Mutating an antibody against ComGG

The target is competence protein ComGG from Lactococcus.

Target sequence (residues cited without a prefix): MTAVVDNQKNLNSQKSFLIAQLMAKMTVGMSHDQTNGKIVFNHGRVEYQKTGEKLVISVSLTDGGDYRFKLPLSEKTN

Starting antibody Fv (heavy chain H: and light chain L:, each numbered sequentially): VH: EVQLEQSGAELMKPGASVKISCKATGYTFTNYFIEWIKQRPGHSLEWIGEIYPGLGLAYYNEKVKGKVTFTADASSNTAYMQLSSLTSEDSAVYYCARYSSDDQYWGQGTTLTVSS VL: DIELTQSPATLSVTPGDSVSLSCRASQSIYGFLHWYQQKSHESPRLLIKYASQSMSGIPSRFSGSGSGTDFTLSINSVETEDFGVYFCQQTFSKQYTFGGGTKLDIK

A model of the two together, with the target as the first chain:
């Protein structure tokens, strides 16, 4: 019984993290020229700021999850 | 021109409920968050939370859990904040504001006085 | 919650003085720090967003700097219309918070 409950909690946490990760990756593409902004998604909201060649991203999910990401704006042209 | 016009001052008794309105003009109401901020006399600003009218998506400060409810009416371009079970700690000026990447607009404030 | 500590609480200056207002966060908020001005009997006004980005129409004598935990609002050559209270705000966490404010008074 306990093991089944723990797996459900773990799967829910993994789902929330994957959703937040997807929102963060989508934000990189949606940010375009903006140095900062706030974007709404069905699952929550994102606030971002460009810092050098990276985007610092704060994700707030409707389920209460709160995640932080630092993603490259784009792959450099080699 | 973007404008946020709030409802007038309220004088309420403890235990009552009150609904403060924030009517927006000059922009697409459903496309921006409306922020709600509390300021007690002689105190700092306190973020109460926000609503995204286009989806009815609301976020609340944990400290106001169960006390505050946000709603929005797209047909009237009006956001609402309802406060329940009023106490003297709820006496304050309440602001609505619209944040964006380029600009920020504030309502004039609504004074709530809770007195026995 | 992320706490923001503003100092000094009150700053008394003569018009023409240059001043610096401090805001310190209890943990790193990167550059998600915003500065507001509130004059007596008025709504707050956003001056600086994201630590250093001036809002449209804000006089050039206002500037912001800092990242991480330590932030500064600078006012070069204070003018009489600058007196009021200044607040910092963070939007890094979902629980937005304001600092306690710095009152800028005429000496």

All structures and binding changes here are computed predictions, not measurements.

1. What happens when H:S101R in CDR-H3 is combined with L:Y30F in CDR-L1? Result: The design ranks about level with the starting antibody, which remains the current lead. H:S101 only grazes Q34 and N36, whereas the longer arginine rests against Q34. L:F30 keeps the tyrosine's contact with V56 and also reaches K70. These added contacts bring no net predicted benefit.

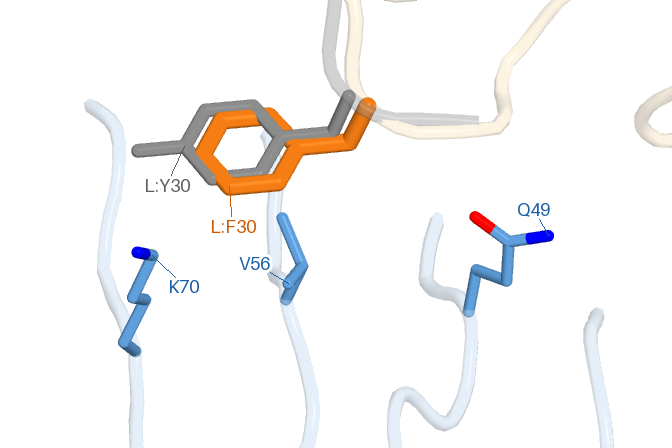
L:Y30F near Q49, V56 and K70, with the old side chain gray, the new one orange and target residues blue. Only one of the repeated predictions is pictured each time, with dashes for its possible hydrogen bonds; the text counts only contacts that most of the models share.

2. How does L:Y30E fare on its own? Result: It is predicted to stabilize the complex and becomes the current lead. Glutamate still lies against V56 and adds a salt bridge to K70, a charge pairing that neither aromatic ring can offer and the likely source of the gain. In CDR-L3, L:K94 trades its packing against D66 for contact with S60 and hydrogen bonds to R45 and L61.

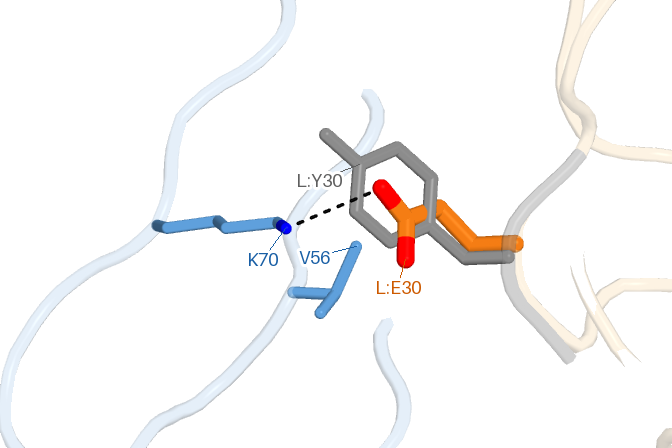
L:Y30E with V56 and K70.

3. What do H:L57M in CDR-H2 and L:F92W in CDR-L3 do together? Result: The design ranks higher, and both mutations are carried forward. H:L57 leans on T62, while the flexible methionine also reaches V40 and G44. L:W92 retains the phenylalanine's packing against R68 and its backbone hydrogen bonds to S58 and R68, and spreads its larger ring over V56 and S58. Both cover more of the target's strands, so either could be responsible.

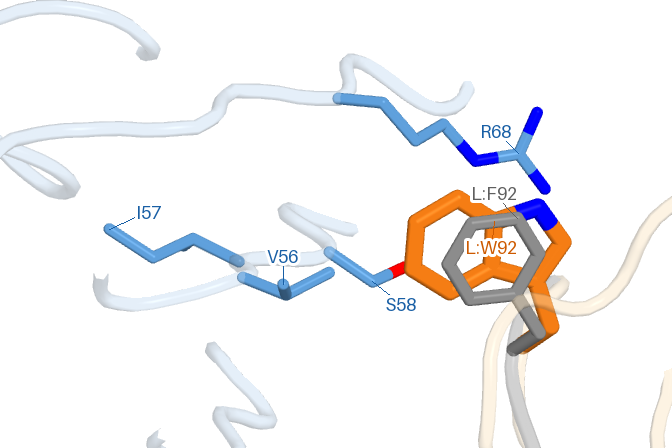
L:F92W with V56, I57, S58 and R68.

4. What follows from L:K94R, a swap of one positive side chain for another in CDR-L3? Result: The mutation is predicted to destabilize the complex and is dropped. Arginine keeps the lysine's contacts with S60, L61 and G64, but loses its backbone hydrogen bonds to R45 and D66 and its packing against D66. H:E50 and H:Y59 also loosen their hold on R45. The bulkier group seems to fit poorly in the loop as it stands.

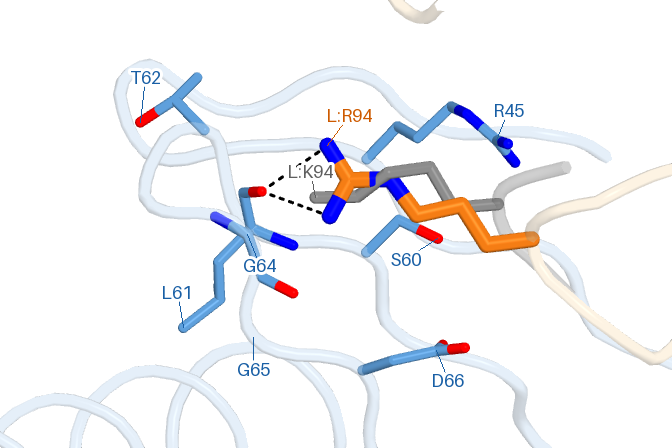
L:K94R with R45, S60, L61, G64 and D66.

5. What is the effect of H:F33Q in CDR-H1 together with L:Y50T in CDR-L2? Result: This design ranks far lower, and the current lead stays. In the lead, H:F33 lies against K38, V40 and R45, while L:Y50 covers N36 and Q49 and hydrogen-bonds to E47 and Q49. The variant cannot be placed reliably on the target, so its contacts are unknown. Losing aromatic surface is a plausible cause, but neither mutation can be singled out.

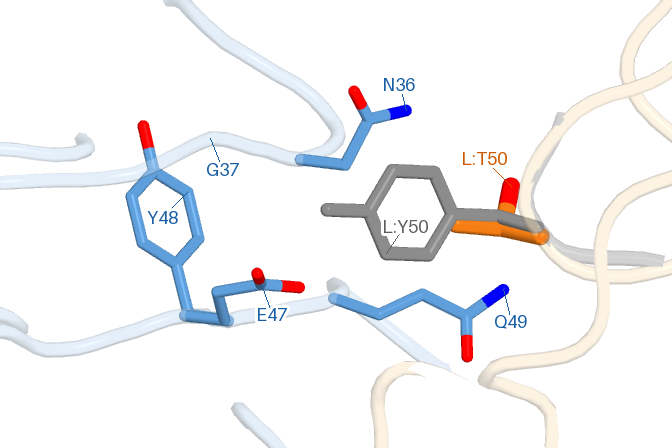
L:Y50T, laid onto the earlier design's pose, with N36, E47 and Q49.

6. How does the complex respond to L:Y96W in CDR-L3? Result: A large destabilization is predicted, so tyrosine stays. L:Y96 hydrogen-bonds to K38 and E47 while resting against R45. Tryptophan keeps only the R45 contact, and hydrogen bonds from L:Y50 to Q49 and from L:K94 to L61 also disappear. The tyrosine hydroxyl, able both to donate and to accept hydrogen bonds, probably suits this charged patch better than a larger ring.

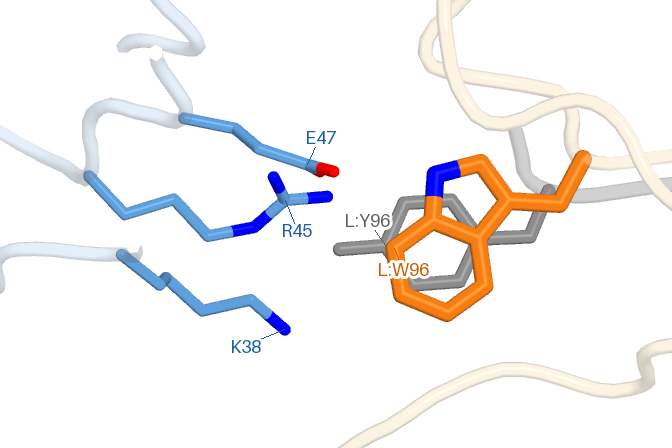
L:Y96W with K38, R45 and E47.

7. What comes of L:S93G, in the same loop? Result: It ranks higher and becomes the current lead. Serine only brushes D66 and R68, glycine does likewise while also grazing R45, and H:E50 loses its packing against R45. The contacts do not explain the gain. Glycine allows more backbone conformations, which may help the neighboring residues settle.

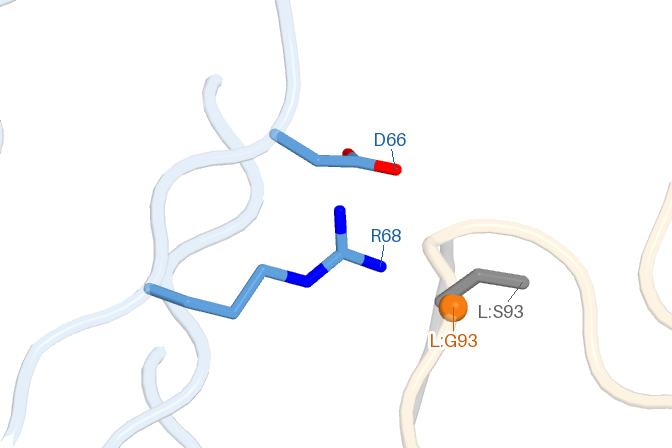
L:S93G with D66 and R68.

8. Where does pairing H:Y52T with H:L55G in CDR-H2 leave the design? Result: The pair is predicted to destabilize the complex greatly and is set aside. H:Y52 sits against V40, which threonine scarcely reaches. Glycine gives up the light contact of H:L55 with V40, F41 and N42, and H:M57 also comes off V40. L:Y96 gains a hydrogen bond to R45, but that apparently cannot make up for uncovering the hydrophobic valine.

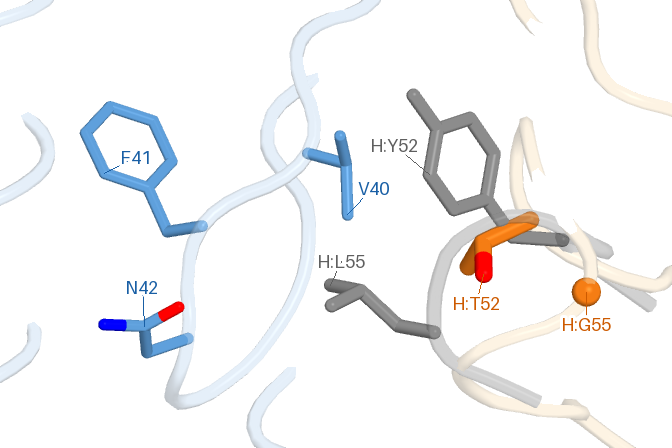
H:Y52T and H:L55G with V40, F41 and N42.

9. And what of H:Y52S alone? Result: It ranks far below the current lead and is not kept. Serine hardly meets V40, where the tyrosine ring made firm contact. H:L55 moves against the valine, but H:M57 leaves it and H:Y59 loses its packing against S60. Shrinking H:Y52 is thus costly by itself, probably because the ring both covers V40 and supports its neighbors.

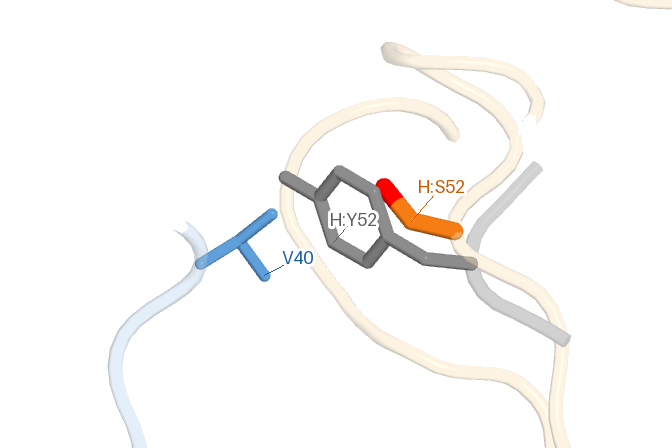
H:Y52S with V40.

10. What does L:K94R do now that L:G93 sits beside it? Result: This time it is predicted to stabilize the complex, and it joins the current lead. Arginine keeps the lysine's hydrogen bonds to R45 and L61, rests against G64 and D66, and forms a salt bridge with D66. Packing against S60 is lost, as is the L:Y50 hydrogen bond to E47. Only L:S93G separates this design from design 4, suggesting that glycine lets arginine reach the aspartate.

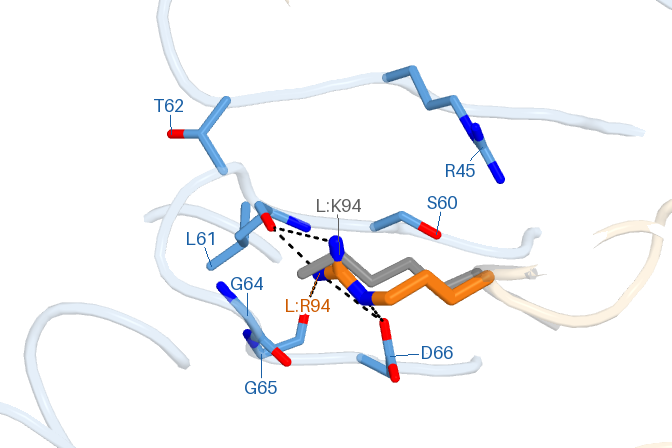
L:K94R with R45, S60, L61, G64 and D66.

11. What difference does H:S101N make in CDR-H3? Result: The ranking is essentially unchanged, and serine stays. Where serine skims Q34, N36 and G37, asparagine hydrogen-bonds to Q34 and lies against G37. L:K49 and L:Y50 also gain hydrogen bonds, to N36 and E47 respectively. Such polar contacts may do little more than replace bonds to water.

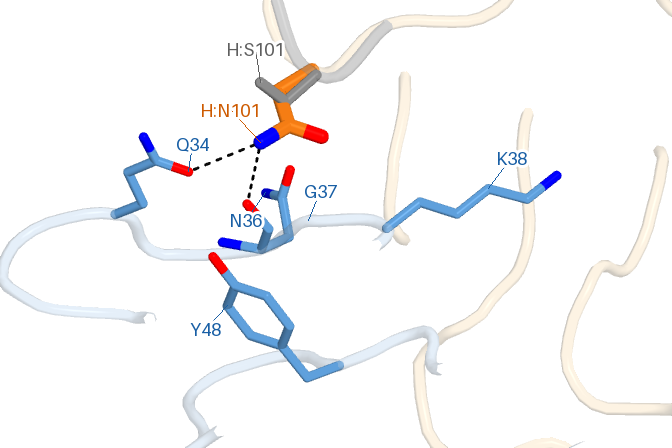
H:S101N with Q34, N36 and G37.

12. How about H:S100G, one position earlier? Result: It is predicted neither to stabilize nor to destabilize the complex appreciably, so the current lead stands. Neither serine nor glycine makes lasting contact with the target here, which probably explains the indifference.

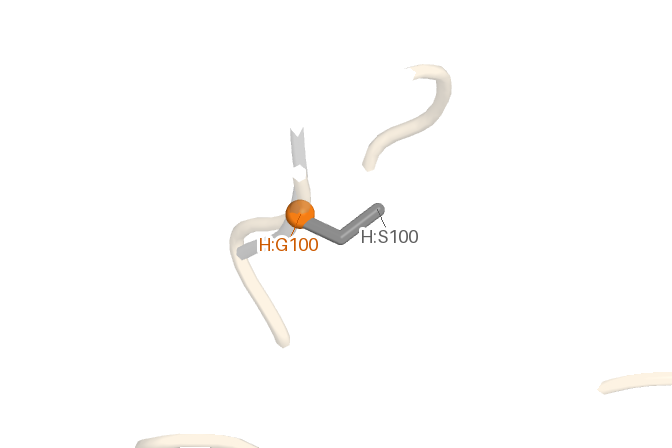
H:S100G, with no target residue close enough to draw.

13. What does L:Y50N bring to CDR-L2? Result: The design ranks about the same and is not adopted. Like tyrosine, asparagine lies against N36 and Q49, and its amide hydrogen-bonds to both. L:G31 and L:K49 gain hydrogen bonds to Q49 and N36 respectively, while L:Q53 loses its bond to N36 and L:T91 its bond to E47. The exchanges seem to balance, so this position does not require a ring.

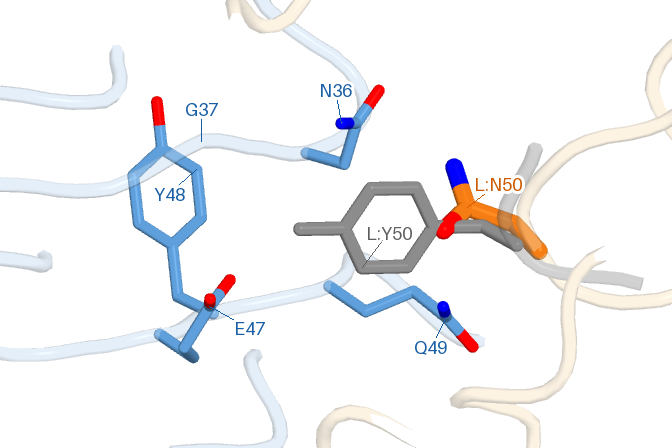
L:Y50N with N36, E47 and Q49.

14. What happens with L:F32E in CDR-L1 plus L:T91Y in CDR-L3? Result: The design ranks much lower, and both mutations are discarded. In the current lead, L:F32 spans E47, Y48, Q49 and V56, and L:T91 hydrogen-bonds to E47. No dependable binding arrangement emerges for the variant. Glutamate might repel E47 and tyrosine might crowd the site, but their effects cannot be separated.

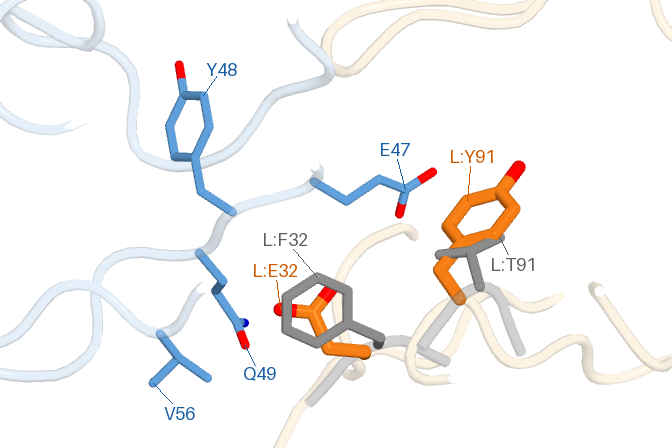
L:F32E and L:T91Y, laid onto the earlier design's pose, with E47, Y48, Q49 and V56.

15. How does H:F33S in CDR-H1 turn out? Result: It is predicted to destabilize the complex sharply, so phenylalanine stays. The ring lies across V40 and the long side chains of K38 and R45, whereas serine only grazes K38. H:L55 and H:Y99 pick up contacts nearby, but H:M57 loses V40. The ring appears hard to replace, so H:F33Q may have been enough to undermine design 5.

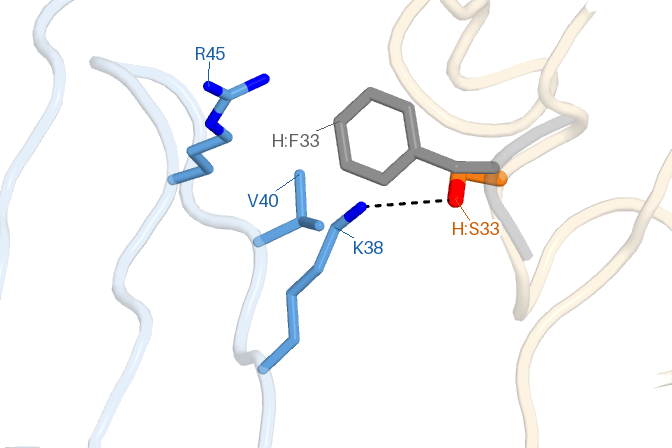
H:F33S with K38, V40 and R45.

16. What does H:Q104D do in CDR-H3? Result: The ranking barely moves, and the current lead is retained. Neither glutamine nor aspartate engages the target consistently, so the added negative charge seems to have no partner.

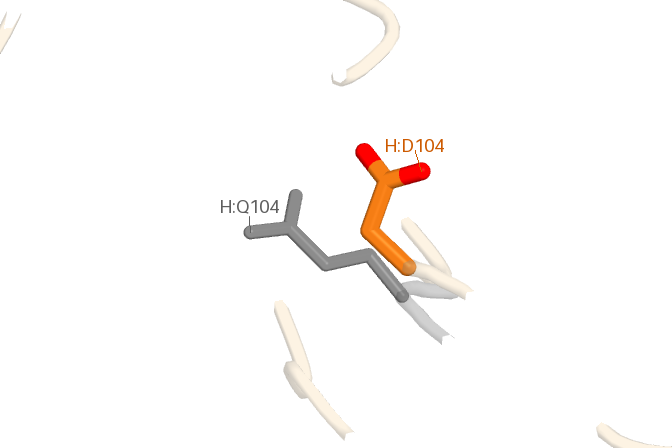
H:Q104D, with no target residue close enough to draw.

The best overall is design 10, carrying H:L57M, L:Y30E, L:F92W, L:S93G and L:K94R. It ranks far higher than the starting antibody, and its interface is predicted with confidence.

Final sequence: VH: EVQLEQSGAELMKPGASVKISCKATGYTFTNYFIEWIKQRPGHSLEWIGEIYPGLGMAYYNEKVKGKVTFTADASSNTAYMQLSSLTSEDSAVYYCARYSSDDQYWGQGTTLTVSS VL: DIELTQSPATLSVTPGDSVSLSCRASQSIEGFLHWYQQKSHESPRLLIKYASQSMSGIPSRFSGSGSGTDFTLSINSVETEDFGVYFCQQTWGRQYTFGGGTKLDIK

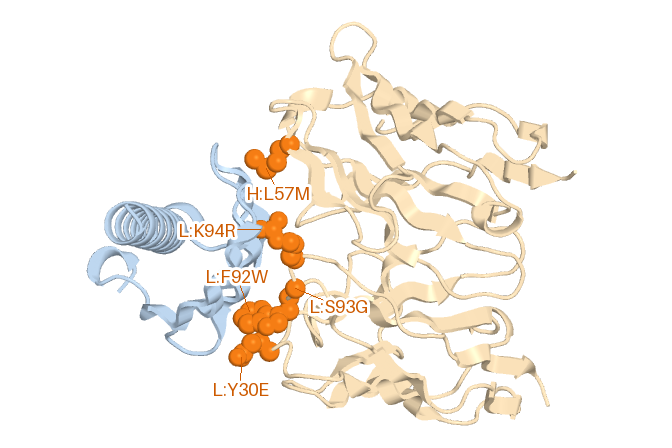
The final complex, with the target pale blue, the binder pale orange and side chains that differ from the start as orange spheres.

The predictions favor a binder that covers this target's strands with large side chains and matches their charges. V40 calls for the rings of H:F33 and H:Y52, joined by H:M57, while L:F32 and L:W92 cover V56. The positive K38 and R45 pair with glutamates, H:E50 reaching both and H:E35 reaching K38. L:Y96 supplies a hydroxyl for K38 and E47, and L:Y50 meets N36 and Q49, where asparagine does about as well.

The predictions also favor an acidic L:E30 opposite K70 and a basic L:R94 opposite D66, the latter only with glycine at L:93. They argue against small polar residues at H:33 or H:52, tryptophan at L:96, and the pairs H:F33Q with L:Y50T and L:F32E with L:T91Y. The CDR-H3 mutations tried offer no clear predicted gain, even when they add contacts.